Substitutions in a nanobody against ZapA

This helical site on the cell division protein ZapA from Cyclobacteriaceae mixes nonpolar side chains with glutamates, lysines and an arginine. A binder must cover the greasy surface while leaving the charged groups either water or a partner.

Target sequence: MDVFEILAELERREEQIEIKLKKILEANLNPFPGERIQKAKLLLKLIYEFKKHIQADEFIQAGMKLRDLEIEGLMILVEKSPSLK

Starting nanobody: EVQLVESGGGLVQPGGSLRLSCAASGFTFKYNAMSWVRQAPGKGLEWIGRITSDGRTFYNPSLKSLVTISRDNSKNTLYLQMNSLRAEDTATYYCARVIGASIGNPLDGISYWGQGTTVTVSS

In silico complex, binder last:
């Protein structure tokens, strides 16, 4: 899977997490769902750091952040990339 | 070094249309989400919309009917099409490179700002 495909999928996941986090915060739930909020913020931070490394052309460091995301439970499931054209 | 250079601004009559361009260099354009932002004279910054690296768009609801954002990754160029322009659309228009999550404020994730191009809507 190439960098563009990974980035596009992480952009989608980032949007989903942001929407869910906003809804959780606005719902004012009882008991307060602190663990869910902390997890969402951690995932968003890791995605941000991945994108920062991509913008700086630091692809090894970006790959490390992708592994960190996988460890935290965010798995990128993409179809096999086409061969180099 | 990173550069974002907007063009296509100018004077247009109410009801008219205008397409702005933003030429990007110094970074890998296709790996970056991009935004358009505007600032009317004497006003604060107003987010227009965002486009992801793969072309999905998100718009300020108050501007959605007036604008279309597109990109051509092969030309490293971001576009803003504006239609049915009104006097209140007079502003400086900036393209911007996006990096951050946009929890709450879509302007918070901007990593680099363009130089701006001025659009004046006047009869």
């Amino acid at each position: 899977m190439d960098v563009f495909e990974i980035l596009a999928e992480l952009e989608r996941r980032e949007e989903q997490i942001e929407i869910k986090l906003k809804k959780i915060l606005e719902a004012n739930l009882n008991p307060f769902p602190g663990e869910r909020i902390q997890k969402a913020k951690l995932l968003l931070k890791l995605i941000y750091e991945f994108k920062k490394h991509i913008q700086a052309d630091e692809f090894i460091q970006a790959g490390m952040k992708l592994r960190d995301l996988e460890i935290e439970g965010l798995m990128i499931l993409v179809e096999k990339s086409p061969s180099l054209k | 070094e990173v550069q974002l250079v907007e063009s296509g601004g100018g004077l247009v009559q109410p009801g008219g249309s205008l397409r702005l361009s933003c030429a990007a260099s110094g970074f890998t354009f296709k790996y970056n989400a991009m935004s358009w932002v505007r600032q009317a004279p004497g006003k604060g910054l107003e987010w227009i919309g965002r486009i992801t690296s793969d072309g999905r768009t998100f718009y300020n609801p108050s501007l959605k009917s007036l604008v279309t954002i597109s990109r051509d990754n092969s030309k490293n160029t971001l576009y803003l099409q504006m239609n049915s322009l009104r006097a209140e659309d007079t502003a400086t228009y900036y393209c911007a490179r996006v990096i951050g999550a946009s929890i709450g404020n879509p302007l918070d994730g901007i990593s680099y700002w363009g130089q701006g191009t001025t659009v004046t809507v006047s009869s």

All structures and outcomes here are predicted by a model, and none has been measured. Numbering is sequential along each chain and follows no antibody scheme. Substituted residues belong to the binder, and the residues they contact belong to the target. Each mutant is made from and compared with the working design, the best so far.

Mutant 1. What does S53I do in CDR2, where serine hydrogen-bonds to target E11? Result: Predicted binding is much stronger, and S53I is carried forward. Isoleucine keeps the backbone hydrogen bond and packs against F4, L7, A8 and E11, probably burying nonpolar surface that serine leaves open.

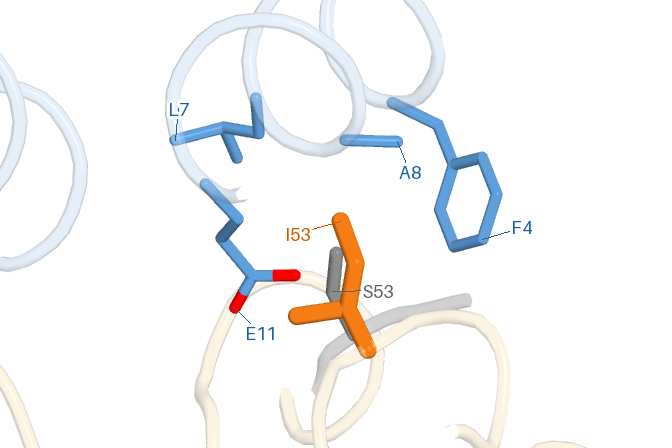
S53I beside target F4, L7, A8 and E11, with the old side chain gray, the new orange and the target's residues blue. Here and below, any dashes link polar atoms that lie close in one sampled model; the text goes by what most predictions agree on, which may be fewer bonds.

Mutant 2. What about I53F+G100R, replacing that isoleucine and a CDR3 glycine that grazes E14, Y48 and K51? Result: Computed binding goes down sharply. The binder cannot be placed reliably, so crowding by either larger side chain is only a guess.

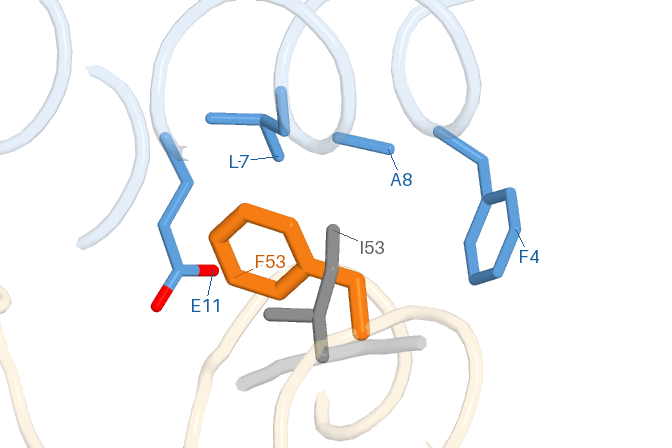
I53F beside target F4, L7, A8 and E11.

Mutant 3. A101 touches E14 and makes a backbone hydrogen bond to it, while S111 brushes Q55. How does A101V+S111T fare? Result: Predicted binding is essentially unchanged, and the working design stays. Valine contacts E14 and E15 without that bond, perhaps an even trade, and threonine still only brushes Q55.

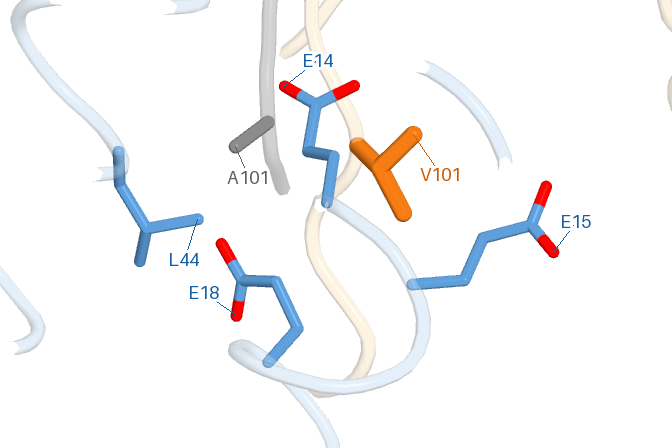
A101V near target E14, E15, E18 and L44.

Mutant 4. In CDR3, I99 lies against Y48, K51, K52 and Q55, with a backbone bond to K51. What follows from I99Y? Result: The modelled interface deteriorates. Tyrosine retains only Y48, and binder R97 loses Q55, suggesting that the ring fits poorly here.

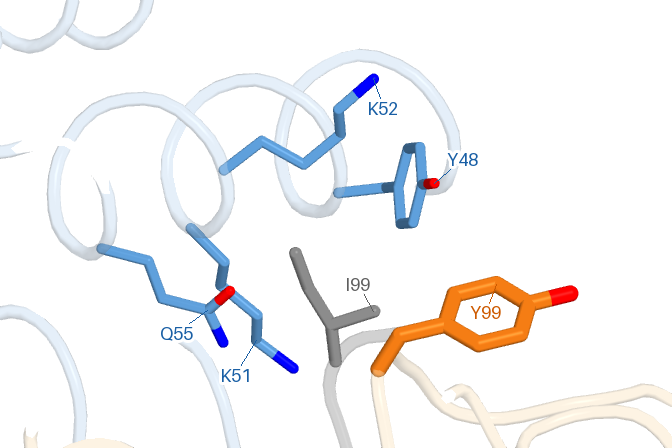
I99Y among target Y48, K51, K52 and Q55.

Mutant 5. What does V98A+A101G do, given that V98 skims Q55 and A101 bonds to E14? Result: Computed binding goes up, and both substitutions join the working design. A98 makes a backbone bond to Q55, as binder G100 does to K51, while G101 lightly touches E14, E18 and K51. The smaller pair may let CDR3 settle closer.

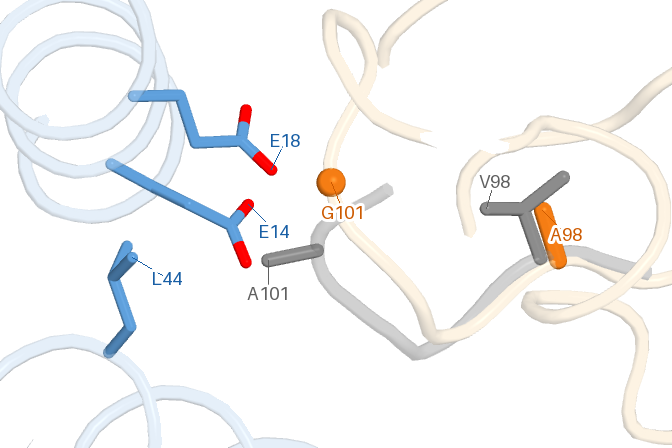
V98A+A101G with target E14, E18 and L44.

Mutant 6. Y31 in CDR1 covers V3, F4, L7, I54 and F59, while R56 in CDR2 forms a salt bridge with E15 near target R12. What happens with Y31L+R56E? Result: Predicted binding is far weaker, and no dependable pose emerges. Glutamate may repel E15, though the two substitutions are not separated here.

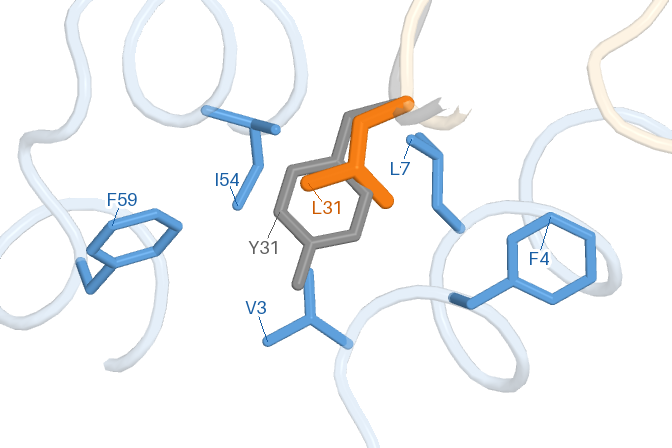
Y31L beside target V3, F4, L7, I54 and F59.

Mutant 7. I99 spans Y48, K51, K52 and Q55, whereas G104 just reaches E18. What does I99H+G104R change? Result: The modelled interface deteriorates severely. Arginine pairs with E18 and histidine bonds to Q55, but the backbone bonds from binder positions 98 to 100 vanish, a loss that probably outweighs those gains.

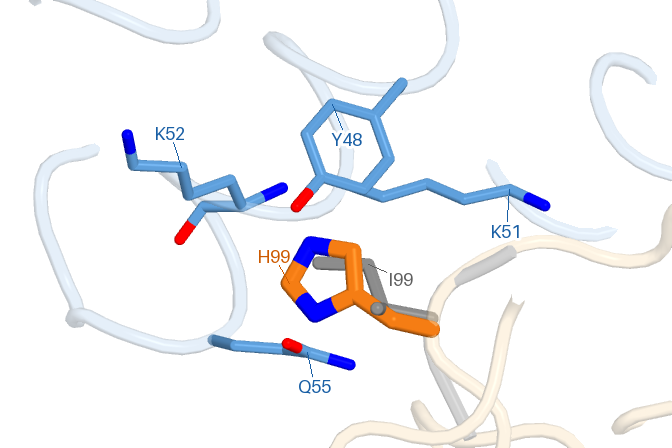
I99H among target Y48, K51, K52 and Q55.

Mutant 8. S102 grazes E15 and E18, and G104 grazes E18. How does S102N+G104H compare? Result: Computed binding goes down. Asparagine makes a backbone bond to E18 and histidine meets K22, but binder G100 loses K51 and binder I103 loses E15. The added bulk may displace the loop.

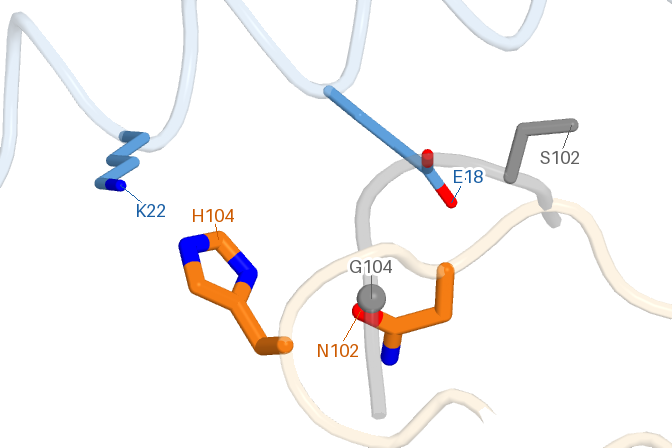
S102N+G104H near target E18 and K22, with the old binder laid onto the new pose.

Mutant 9. N32 in CDR1 both packs against and hydrogen-bonds to Q55, while G104 skims E18. What comes of N32S+G104K? Result: Predicted binding is weaker. Serine keeps only the bond, and lysine finds no steady partner. Binder R97 also leaves Q55, so looser packing there may contribute.

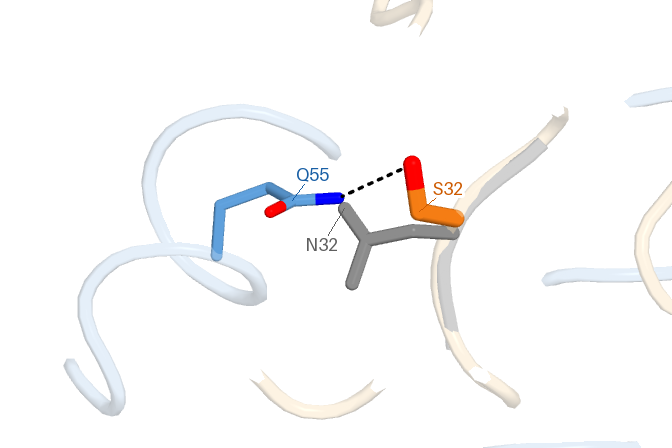
N32S beside target Q55.

Mutant 10. N32 and S111 both hydrogen-bond to Q55. What is the effect of N32H+S111T? Result: The modelled interface deteriorates. Histidine touches Q55 without bonding, and threonine has no lasting contact. Binder Y31 gains a backbone bond to Q55 but binder A98 loses one, so the polar network seems poorer overall.

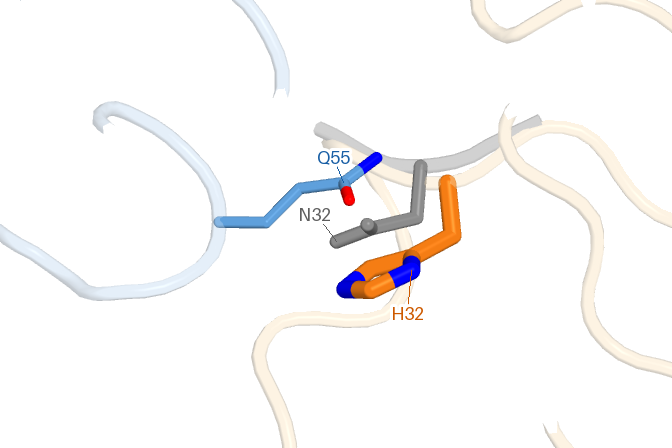
N32H beside target Q55.

Mutant 11. I99 and G100 each make a backbone bond to K51. What does I99V+G100R do? Result: Computed binding goes down. Valine keeps its bond but no longer packs against K51 or Q55, and arginine trades its bond for contact with Y48. Either could loosen the loop's hold.

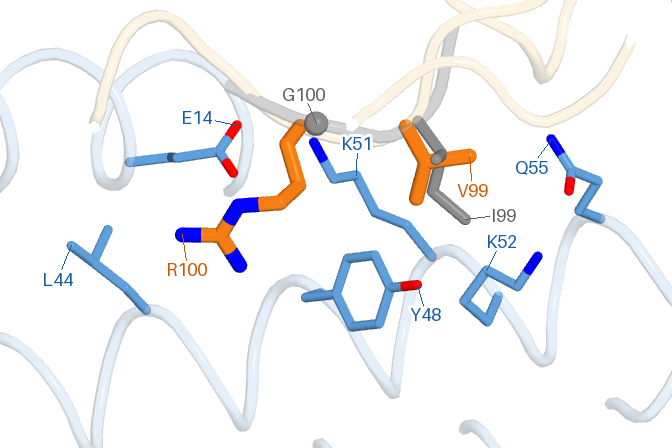
I99V+G100R with target E14, L44, Y48, K51, K52 and Q55.

Mutant 12. In CDR2, D54 touches F4 and pairs with R12 close to E11, while R56 pairs with E15. How does D54E+R56L fare? Result: Predicted binding is much weaker. Glutamate preserves the R12 salt bridge, but leucine has no steady contact and the pose shifts. Losing the E15 bridge is a plausible cause, although the longer acid may contribute.

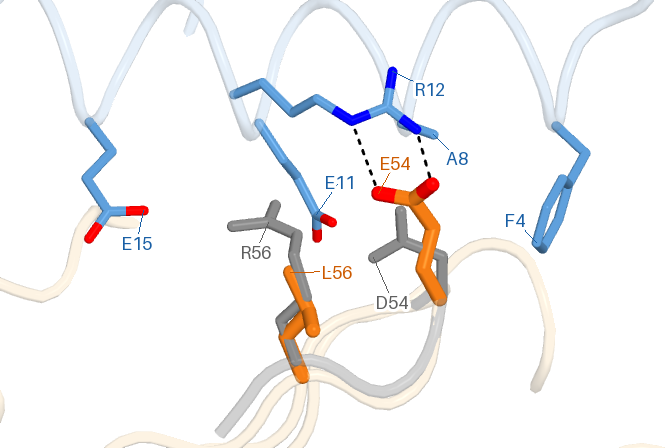
D54E+R56L with target F4, A8, E11, R12 and E15.

Mutant 13. G101 lightly touches E14, E18 and K51. What happens with G101A alone? Result: The modelled interface deteriorates. Alanine rests against E14 and E18, but binder G100 loses its bond to K51. In this setting, glycine may allow a better backbone fit.

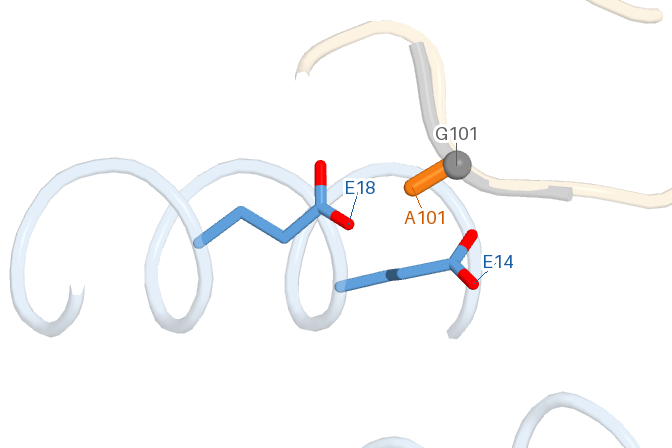
G101A near target E14 and E18.

Mutant 14. What about G101K, at the same spot beside E14 and E18? Result: Computed binding goes down. Lysine lies against Y48 and pairs with neither glutamate, while binder I103 loses E15 and its backbone bond to E18. The long side chain probably disturbs the loop.

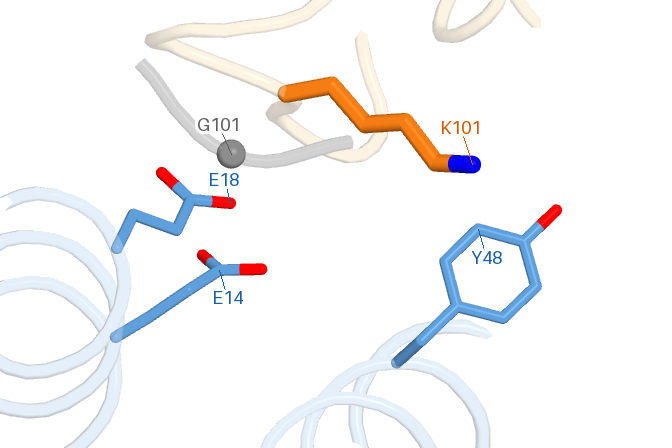
G101K near target E14, E18 and Y48.

Mutant 15. What does D54Y+G101K do, replacing the partner of R12 and the glycine near E14 and E18? Result: Predicted binding is far weaker. Tyrosine touches A8 and R12 without a salt bridge, and lysine touches E18. The drop exceeds that of G101K alone, suggesting that the aspartate's charge pairing matters.

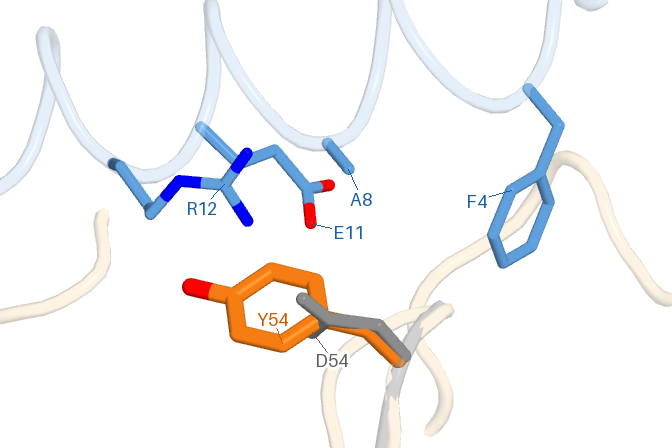
D54Y beside target F4, A8, E11 and R12.

Mutant 16. Y31 covers the nonpolar patch around F4, and I99 reaches from Y48 to Q55. How does Y31L+I99V compare? Result: The modelled interface deteriorates. Leucine keeps tyrosine's partners, but valine loses Q55, as does binder A98. Thinner contact there may be responsible, though a cost from leucine cannot be excluded.

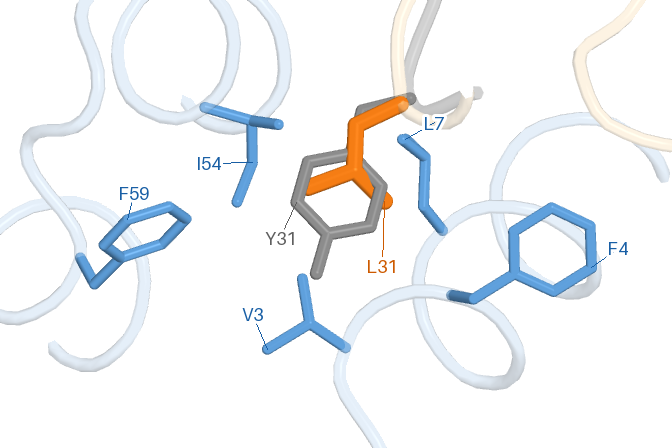
Y31L with target V3, F4, L7, I54 and F59.

Mutant 17. D54 pairs with R12, and A98 makes a backbone bond to Q55. What follows from D54L+A98Y? Result: Computed binding goes down steeply. Leucine sits against F4 and A8, and tyrosine makes no stable contact. The nonpolar packing apparently cannot replace the lost polar links.

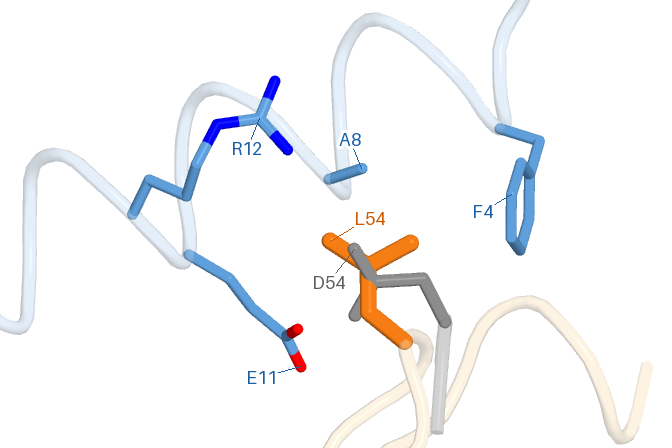
D54L beside target F4, A8, E11 and R12.

Mutant 18. G101 skims E14, E18 and K51, and S111 hydrogen-bonds to Q55. What does G101A+S111D do? Result: Predicted binding is stronger, and both substitutions are kept. Alanine makes a backbone bond to E14, aspartate bonds to Q55, and binder R50 gains a salt bridge with E15. Because G101A alone is unfavorable, S111D appears to make the difference, although its own contact does not explain why.

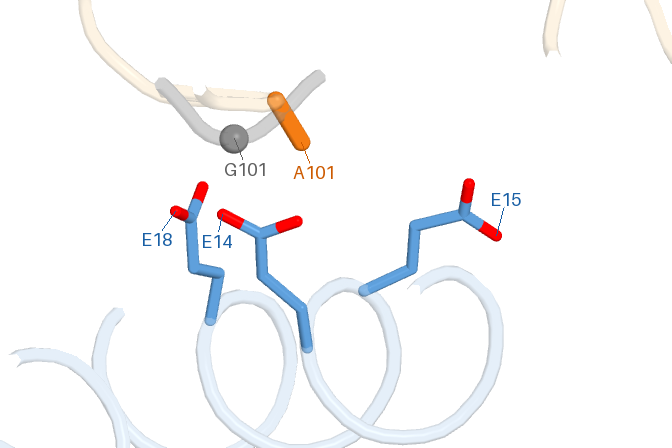
G101A near target E14, E15 and E18.

The best design overall is mutant 18, which differs from the start by S53I+V98A+S111D, position 101 having returned to alanine. Its predicted binding is much stronger than the start's, and its interface is modelled with confidence.

Final sequence: EVQLVESGGGLVQPGGSLRLSCAASGFTFKYNAMSWVRQAPGKGLEWIGRITIDGRTFYNPSLKSLVTISRDNSKNTLYLQMNSLRAEDTATYYCARAIGASIGNPLDGIDYWGQGTTVTVSS

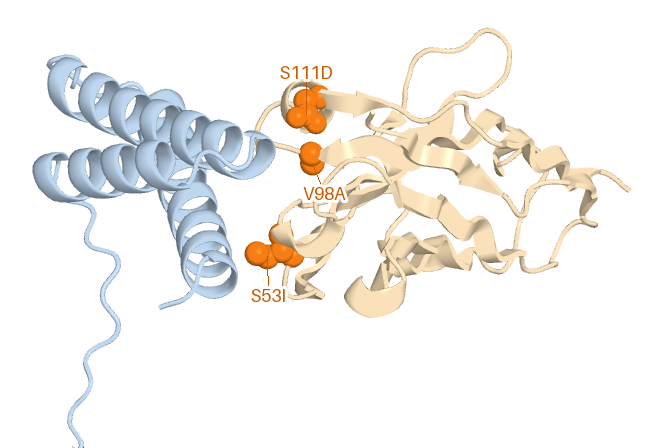
The final complex, with the target pale blue, the binder pale orange and side chains that differ from the start as orange spheres.

What does this target want from a binder? The predictions favor nonpolar cover for the patch around target F4 and L7, supplied by binder Y31 and I53, the latter being the clearest single gain. Beside it they favor complementary charges, with binder D54 facing target R12 and binder R50 and R56 facing target E15.

In CDR3 they favor isoleucine at 99, against target Y48, K51 and K52, flanked by small residues at 98, 100 and 101 that seem to leave room for backbone hydrogen bonds. Binder S102 and I103 make backbone bonds to target E18, while asparagine at 32 and aspartate at 111 suit target Q55.

The predictions argue against rings at 99, lysine at 101, added bulk at 98, 100 or 104, and removing the CDR2 salt bridges, although much of that evidence comes from paired substitutions. In these models, a new contact seldom pays when it costs the existing ones around target K51 and Q55.